Designing a minibinder against an Oscillospiraceae alpha-amylase

The target is an alpha-amylase from Oscillospiraceae, possibly just one domain of it.

Target sequence: MRRIEVRRGVVRYEKERSDLVQEAVVTLAQRAAMALEDDEAAKVGALFPQWMPGTAYKTGERISDAEGNLYRVVQDHTAQADWPMDRTPALYTPLGVTEENPEEIPEWRQPLGAEDAYHTGDRVKYQGKTYECTEDNNVWAPDVRGWTEVTE

Starting binder sequence: QLLKDVQIALKLLFDKLSKDEQEEMKKFLIEEFGVSEEEAEEILENGMENEEYFYKFMMAFIYLESIKENR

Predicted structure:
């Protein structure tokens, strides 16, 4: 019966053809993703190269992390394991930030010293609220010193 | 997650195509798979609904890219 033999042959052919089609389709999707605006590109982060320590990146590249978050490289560098994209704003800008946080107000983090202390005008989130720093070289938590709650 | 992102990216790409390009994909579906014009339109509009529709949708994209490369 042609349907039975064709079905077996078709299934085997479609599996092999499906593997080749998947490779071609992934390549096409990656090319399409390269043309997307940043807001759209962030929705398909898995189509972009995944960040790897030791890789040389150039300004303007869009690179994903293992969770599918997408970042733009903002200066040429070689990736270092100690400088992951979510903690290295000098090298990477997160993409697809929602409009409620387009400039992304970060969570407050305990500064280690002067290099990461907060400065007047900096904004952070802390315990569900937004604060603006009122002192330079501020190492204090927002509920301790040097911050004013931003009410809206 | 990769397959979902591929589906999203291809739908975004399809929506940005010209009417002529969309017609080429529809023509391919009718000719290659023997589907009606109405089913071809359903595949192009709803290609993410099931695997059979998505497979045909992907093949139509590969066809379109092949004719663009030859131009």

All structures and binding effects here are model predictions, and experiments might show something different.

1. The first mutant is L2S/D5L/E65L. In the starting binder, L2 on helix 1 rests against target A46, while D5 lies against target V44, A46 and L47 and hydrogen-bonds to the A46 backbone. On binder helix 4, E65 touches target L28 and forms a salt bridge with target R31. The mutant's predicted engagement with the target likely fades, and the starting sequence remains the working design. The model cannot place the mutant reliably. Leucine can replace neither carboxylate's polar interaction, and serine offers less nonpolar surface, so any of the three edits could contribute.

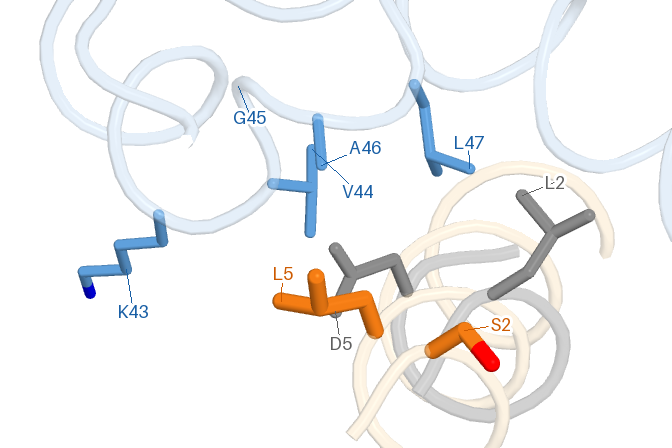
The D5L and L2S sites beside target K43 through L47, with old side chains in gray, new ones in orange and target residues in blue. Each close-up shows one of several predicted models, with close polar atoms joined by dashes; the text counts only contacts that most of the models share.

2. F61I/E65D changes two helix 4 residues that both touch target L28, with E65 also paired to target R31. This mutant is predicted to bind the target better and becomes the working design. I61 and D65 both keep contact with L28, and D65 now forms salt bridges with target R3 as well as R31. Binder D5 also gains a hydrogen bond to the target G45 backbone. Two smaller side chains may let the helix settle more comfortably while keeping the acid, though this mutant cannot separate their effects.

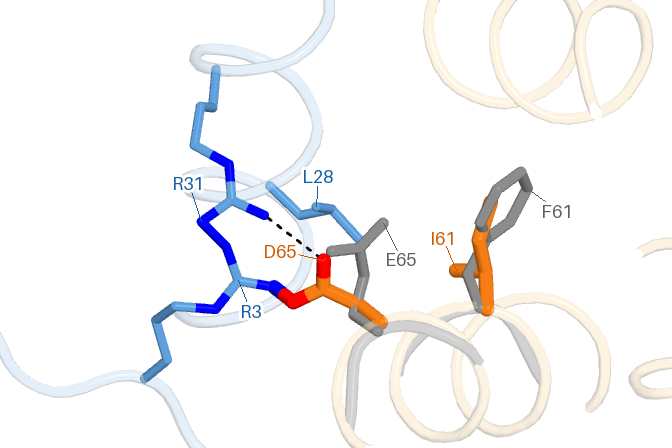
E65D and F61I near target R3, L28 and R31, with the old binder laid onto the new pose.

3. Next comes K16H/E32L. Binder K16, on helix 1, forms a salt bridge with target E40; binder E32, on helix 2, lies against target R8 and hydrogen-bonds to the target G9 backbone. Per the model, the pair probably impairs recognition of the target, so neither edit is kept. H16 still reaches E40, but through a hydrogen bond, and L32 has no lasting contact. Histidine is shorter than lysine and mostly neutral, and the leucine side chain cannot hydrogen-bond, so weaker polar pairing at either site could explain the loss.

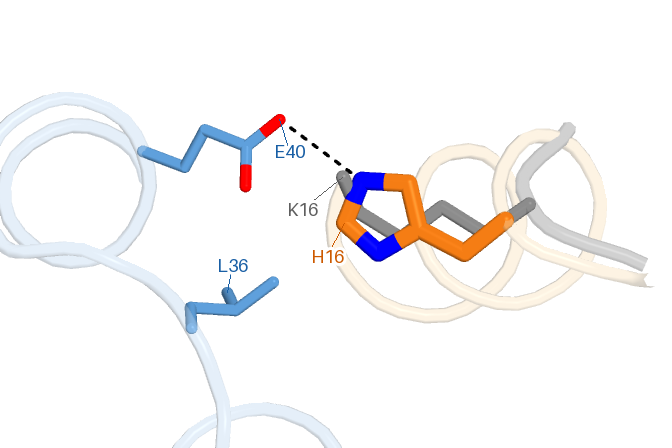
K16H beside target L36 and E40.

4. V6I/F33Y/K56Y spans three binder helices. V6 touches target V26 and A29, F33 touches target V11, and K56 has no consistent partner. In the model this mutant binds the target better, probably, and all three edits enter the working design. The binder shifts its position: I6 keeps only A29, Y33 meets the target's V6, and Y56 still makes no regular contact. These contacts do not explain the gain, which may come from the adjusted seating as a whole.

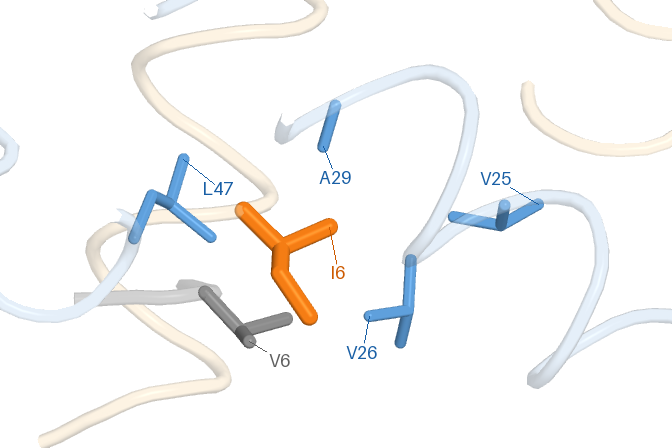
V6I among target V25, V26, A29 and L47.

5. K16Y/Y55F alters two polar contacts, the salt bridge from binder K16 to target E40 and a hydrogen bond from binder Y55, on helix 4, to target E14. Predicted engagement with the target likely fades sharply, and the mutant is dropped. No dependable binding geometry emerges. Tyrosine lacks lysine's charge, and phenylalanine lacks the hydroxyl that presumably reached E14. Both mutants that replace K16 fare worse, which suggests that the charge matters, although each carries a second edit.

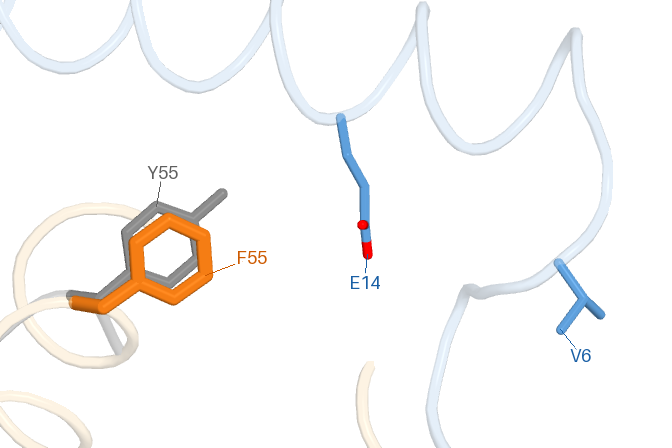
Y55F with target V6 and E14.

6. I61F alone restores the starting phenylalanine in place of the isoleucine that touches target L28. The mutant is predicted to bind the target worse, so I61 stays. F61 still reaches L28, but binder L13 on helix 1 loses its own contact with that residue. Target L28 is shared between two binder helices, and the bulky ring plausibly keeps the neighbouring leucine from closing in.

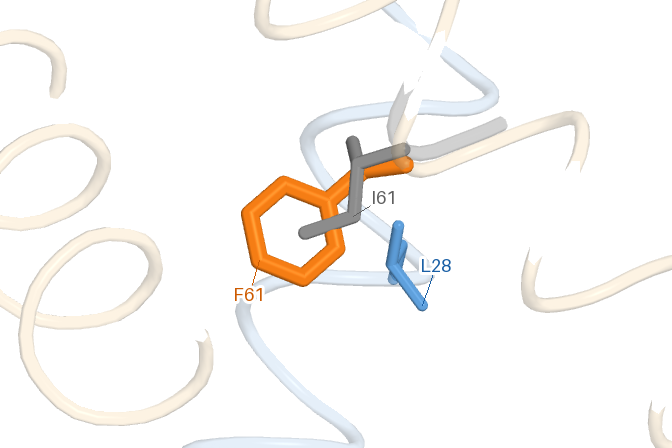
I61F next to target L28.

7. M58Q/I61F/I62L combines that phenylalanine with two more helix 4 edits. In the working design, M58 touches target V25, I61 touches target L28, and I62 lies over target A24 and V25. Per the model, the combination probably leaves recognition of the target intact, with no clear gain, and it is not adopted. The binder moves, each new side chain keeps its predecessor's partners, and binder L13 again loses L28. Since I61F is unfavorable alone, one or both of the other edits may be compensating.

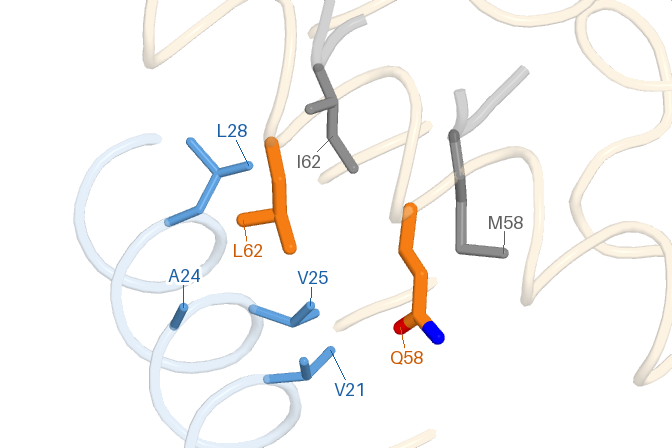
I62L and M58Q with target V21, A24, V25 and L28.

8. I62L is now tested alone, replacing the isoleucine over target A24 and V25. By prediction it binds the target better, probably, and it joins the working design. L62 keeps both contacts and adds target L28. Leucine branches one carbon farther from the backbone than isoleucine, which seems to let it span this nonpolar patch more fully; it also sits more readily in a helix. This edit may be what offset the phenylalanine in the previous mutant.

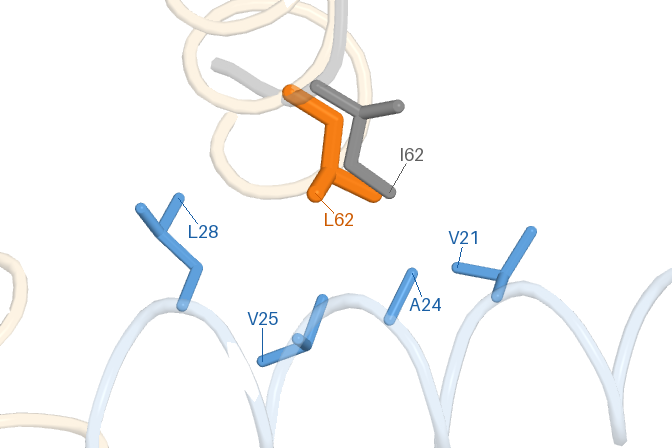
I62L against target V21, A24, V25 and L28.

9. In D5R/I6V/M58L, the residues replaced are binder D5, which lies against target V44, A46 and L47 and hydrogen-bonds to the G45 and A46 backbone; I6, which touches target A29; and M58, which touches target V25. The mutant's modelled engagement likely fades a great deal, and the working design is unchanged. The model finds no trustworthy placement. D5R is the most drastic edit chemically: a short carboxylate can accept hydrogen bonds from backbone amides, whereas arginine is long, positive and a donor. It is a reasonable suspect, but the two conservative edits cannot be cleared.

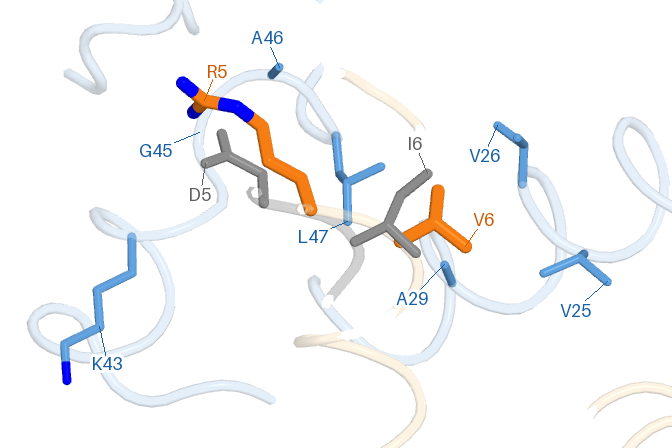
D5R and I6V with target V25, V26, A29, K43 and G45 through L47.

10. I6V/E52D/L62A shortens three binder side chains. I6 touches target A29, E52 on helix 4 has no regular partner, and L62 covers target A24, V25 and L28. This mutant is predicted to bind the target much worse and is set aside. V6 touches target V26 and A29, D52 grazes target V11, and A62 only brushes L28. Binder L2 also loses target A46, and binder L10 loses L28. Alanine probably leaves the patch beneath position 62 underfilled, consistent with the benefit of leucine there, although the other edits may add to the loss.

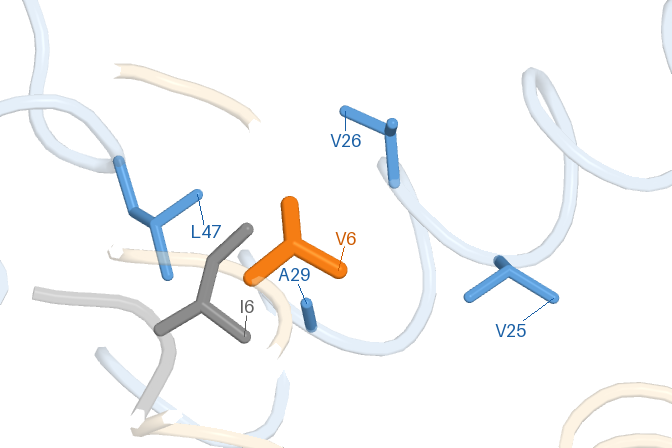
I6V with target V25, V26, A29 and L47.

11. D5L/I8M/L13V lies entirely on helix 1. Binder D5 holds the target's G45 and A46 backbone, I8 touches target V44, and L13 touches target L28 and A32. Per the model, these edits probably impair recognition severely, and none is carried forward. The binder moves, with L5 meeting target V26, A46 and L47, M8 meeting V44, A46 and L47, and V13 meeting L28 and A29. Binder I6 trades target A29 for Q22, L10 trades L28 for V25, L12 gains A29, and L2 loses A46. Plenty of nonpolar contact remains, but the backbone hydrogen bonds are gone. They may be what holds this helix in register.

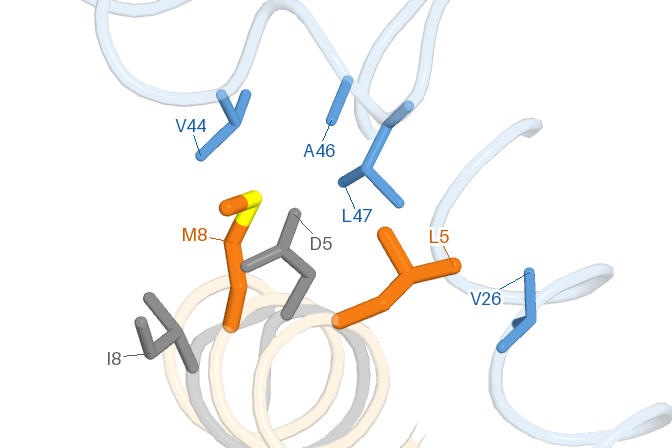
D5L and I8M near target V26, V44, A46 and L47, with the old binder laid onto the new pose.

12. S66Y replaces a helix 4 serine that has no persistent contact with the target. The mutant is predicted to bind about equally, probably, and the working design keeps its serine. Y66 finds no partner either. A large aromatic side chain apparently adds little where the target is out of reach.

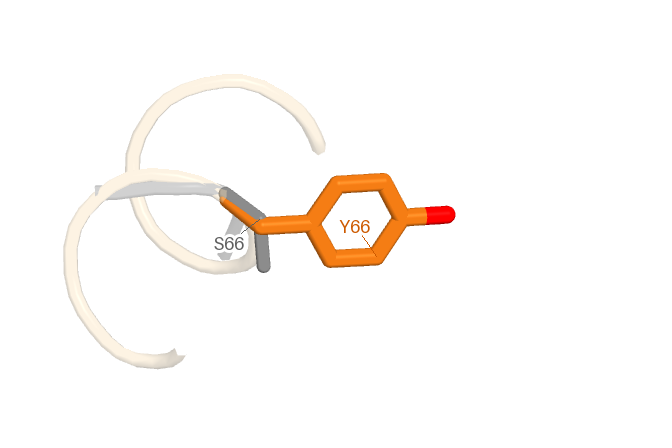
S66Y, with no target residue near enough to be drawn.

13. D65R reverses the charge of the binder aspartate that touches target L28 and forms a salt bridge with target R31. Computed engagement with the target likely fades, and D65 is retained. R65 still touches L28 but puts a positive charge close to R31, and binder L62 loses its L28 contact. With only one edit, the inference is fairly direct: an attractive pair becomes a repulsive one, and the nearby packing seems to suffer too.

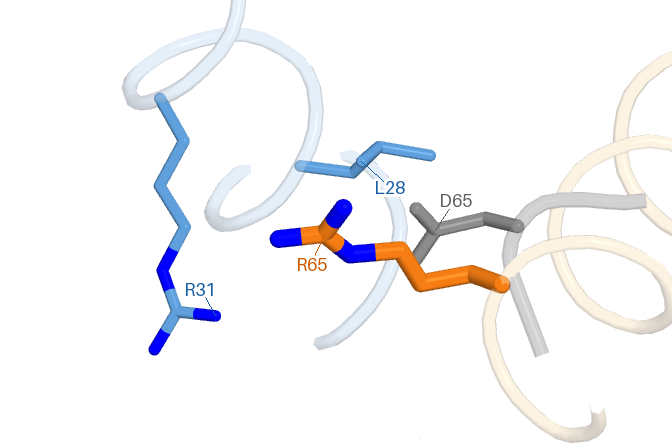
D65R beside target L28 and R31.

14. I8L/A9E/L13M returns to helix 1. Binder I8 touches target V44, L13 touches target L28 and A32, and A9 makes glancing contact with target A29, A32, V44 and L47. The mutant is predicted to bind the target far worse and is discarded. The model cannot settle on a bound arrangement. A9 faces a nonpolar hollow, where glutamate would bring both bulk and a buried charge. That is a plausible cause, but I8 and L13 also change, as they did in the unfavorable mutant 11.

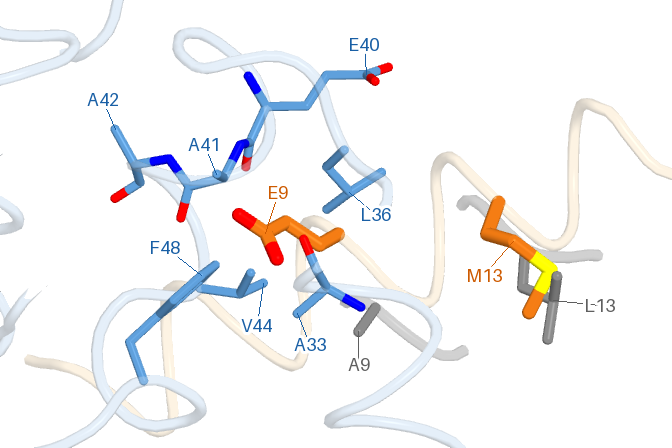
L13M and A9E near target A33, L36, E40, V44 and F48, with the mutant laid onto the earlier design's pose.

15. V35L/E45A changes a binder loop residue and a helix 3 residue, neither in regular contact with the target. Per the model, the pair probably enhances recognition of the target, and both edits pass into the working design. L35 and A45 make no steady contact either, so the interface offers no explanation. An effect on the binder's own fold is possible.

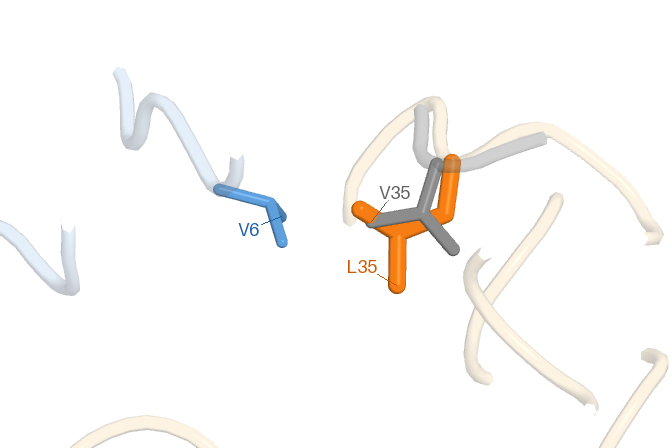
V35L near target V6, with the old binder laid onto the new pose.

16. In Q1S/K19P/E69R, binder Q1 at the N-terminus just grazes target A46, K19 on helix 2 has no stable partner, and E69 on helix 4 forms a salt bridge with target R31. By prediction the mutant binds the target better, probably, and it becomes the working design. S1 still skims A46, P19 stays clear of the target, and R69 lies against R31 despite their like charges. The contacts do not readily account for the gain. Arginines can stack, and proline can suit the start of a helix, but none of these edits is isolated.

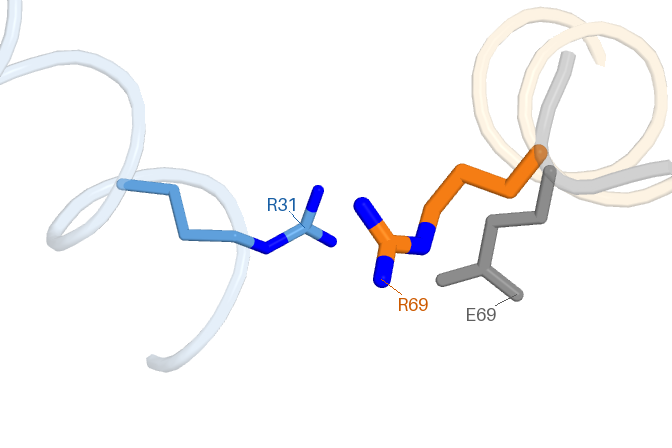
E69R alongside target R31.

This last working design is the best of the run, with a confidently modelled interface and far better predicted binding than the start. It carries Q1S/V6I/K19P/F33Y/V35L/E45A/K56Y/F61I/I62L/E65D/E69R.

Final binder sequence: SLLKDIQIALKLLFDKLSPDEQEEMKKFLIEEYGLSEEEAEEILANGMENEEYFYYFMMAILYLDSIKRNR

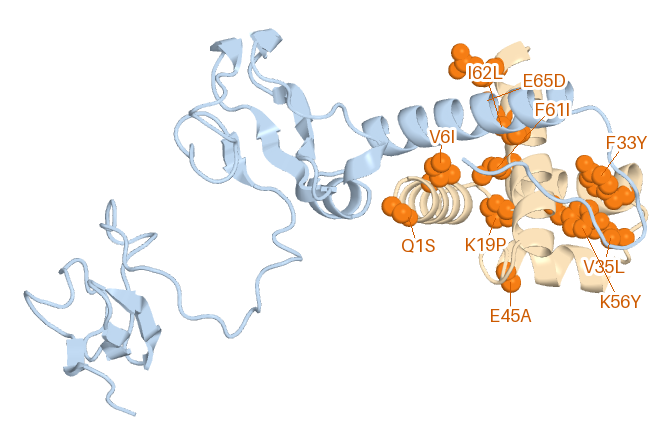
The whole final complex, with the target in pale blue, the binder in pale orange and side chains that differ from the start as orange spheres.

The predictions favor a binder that covers the target's nonpolar helical face, from V21 to A32, with aliphatic side chains from two helices. Target L28 is the center, touched by binder L10, L13, I61, L62 and D65. Single edits support isoleucine over phenylalanine at binder position 61 and leucine over isoleucine at 62. Binder M58 and M59 extend the cover to target V25 and V21, while L2, I6, I8 and L12 meet target A46, A29, V44 and L36, respectively.

Around that core, the predictions favor matched polar partners: an acid at binder position 65 for target R31, an aspartate at 5 for the target's G45 and A46 backbone, and a lysine at 16 for target E40. The last two preferences, like the case for a small nonpolar residue at 9, rest on mutants with several edits. The changes to avoid are a ring at 61, a positive charge at 65 and, less certainly, a truncated side chain at 62 or the replacement of polar anchors with nonpolar bulk. The charge preference appears to be local, since the best design accommodates an arginine at 69 beside that same target R31.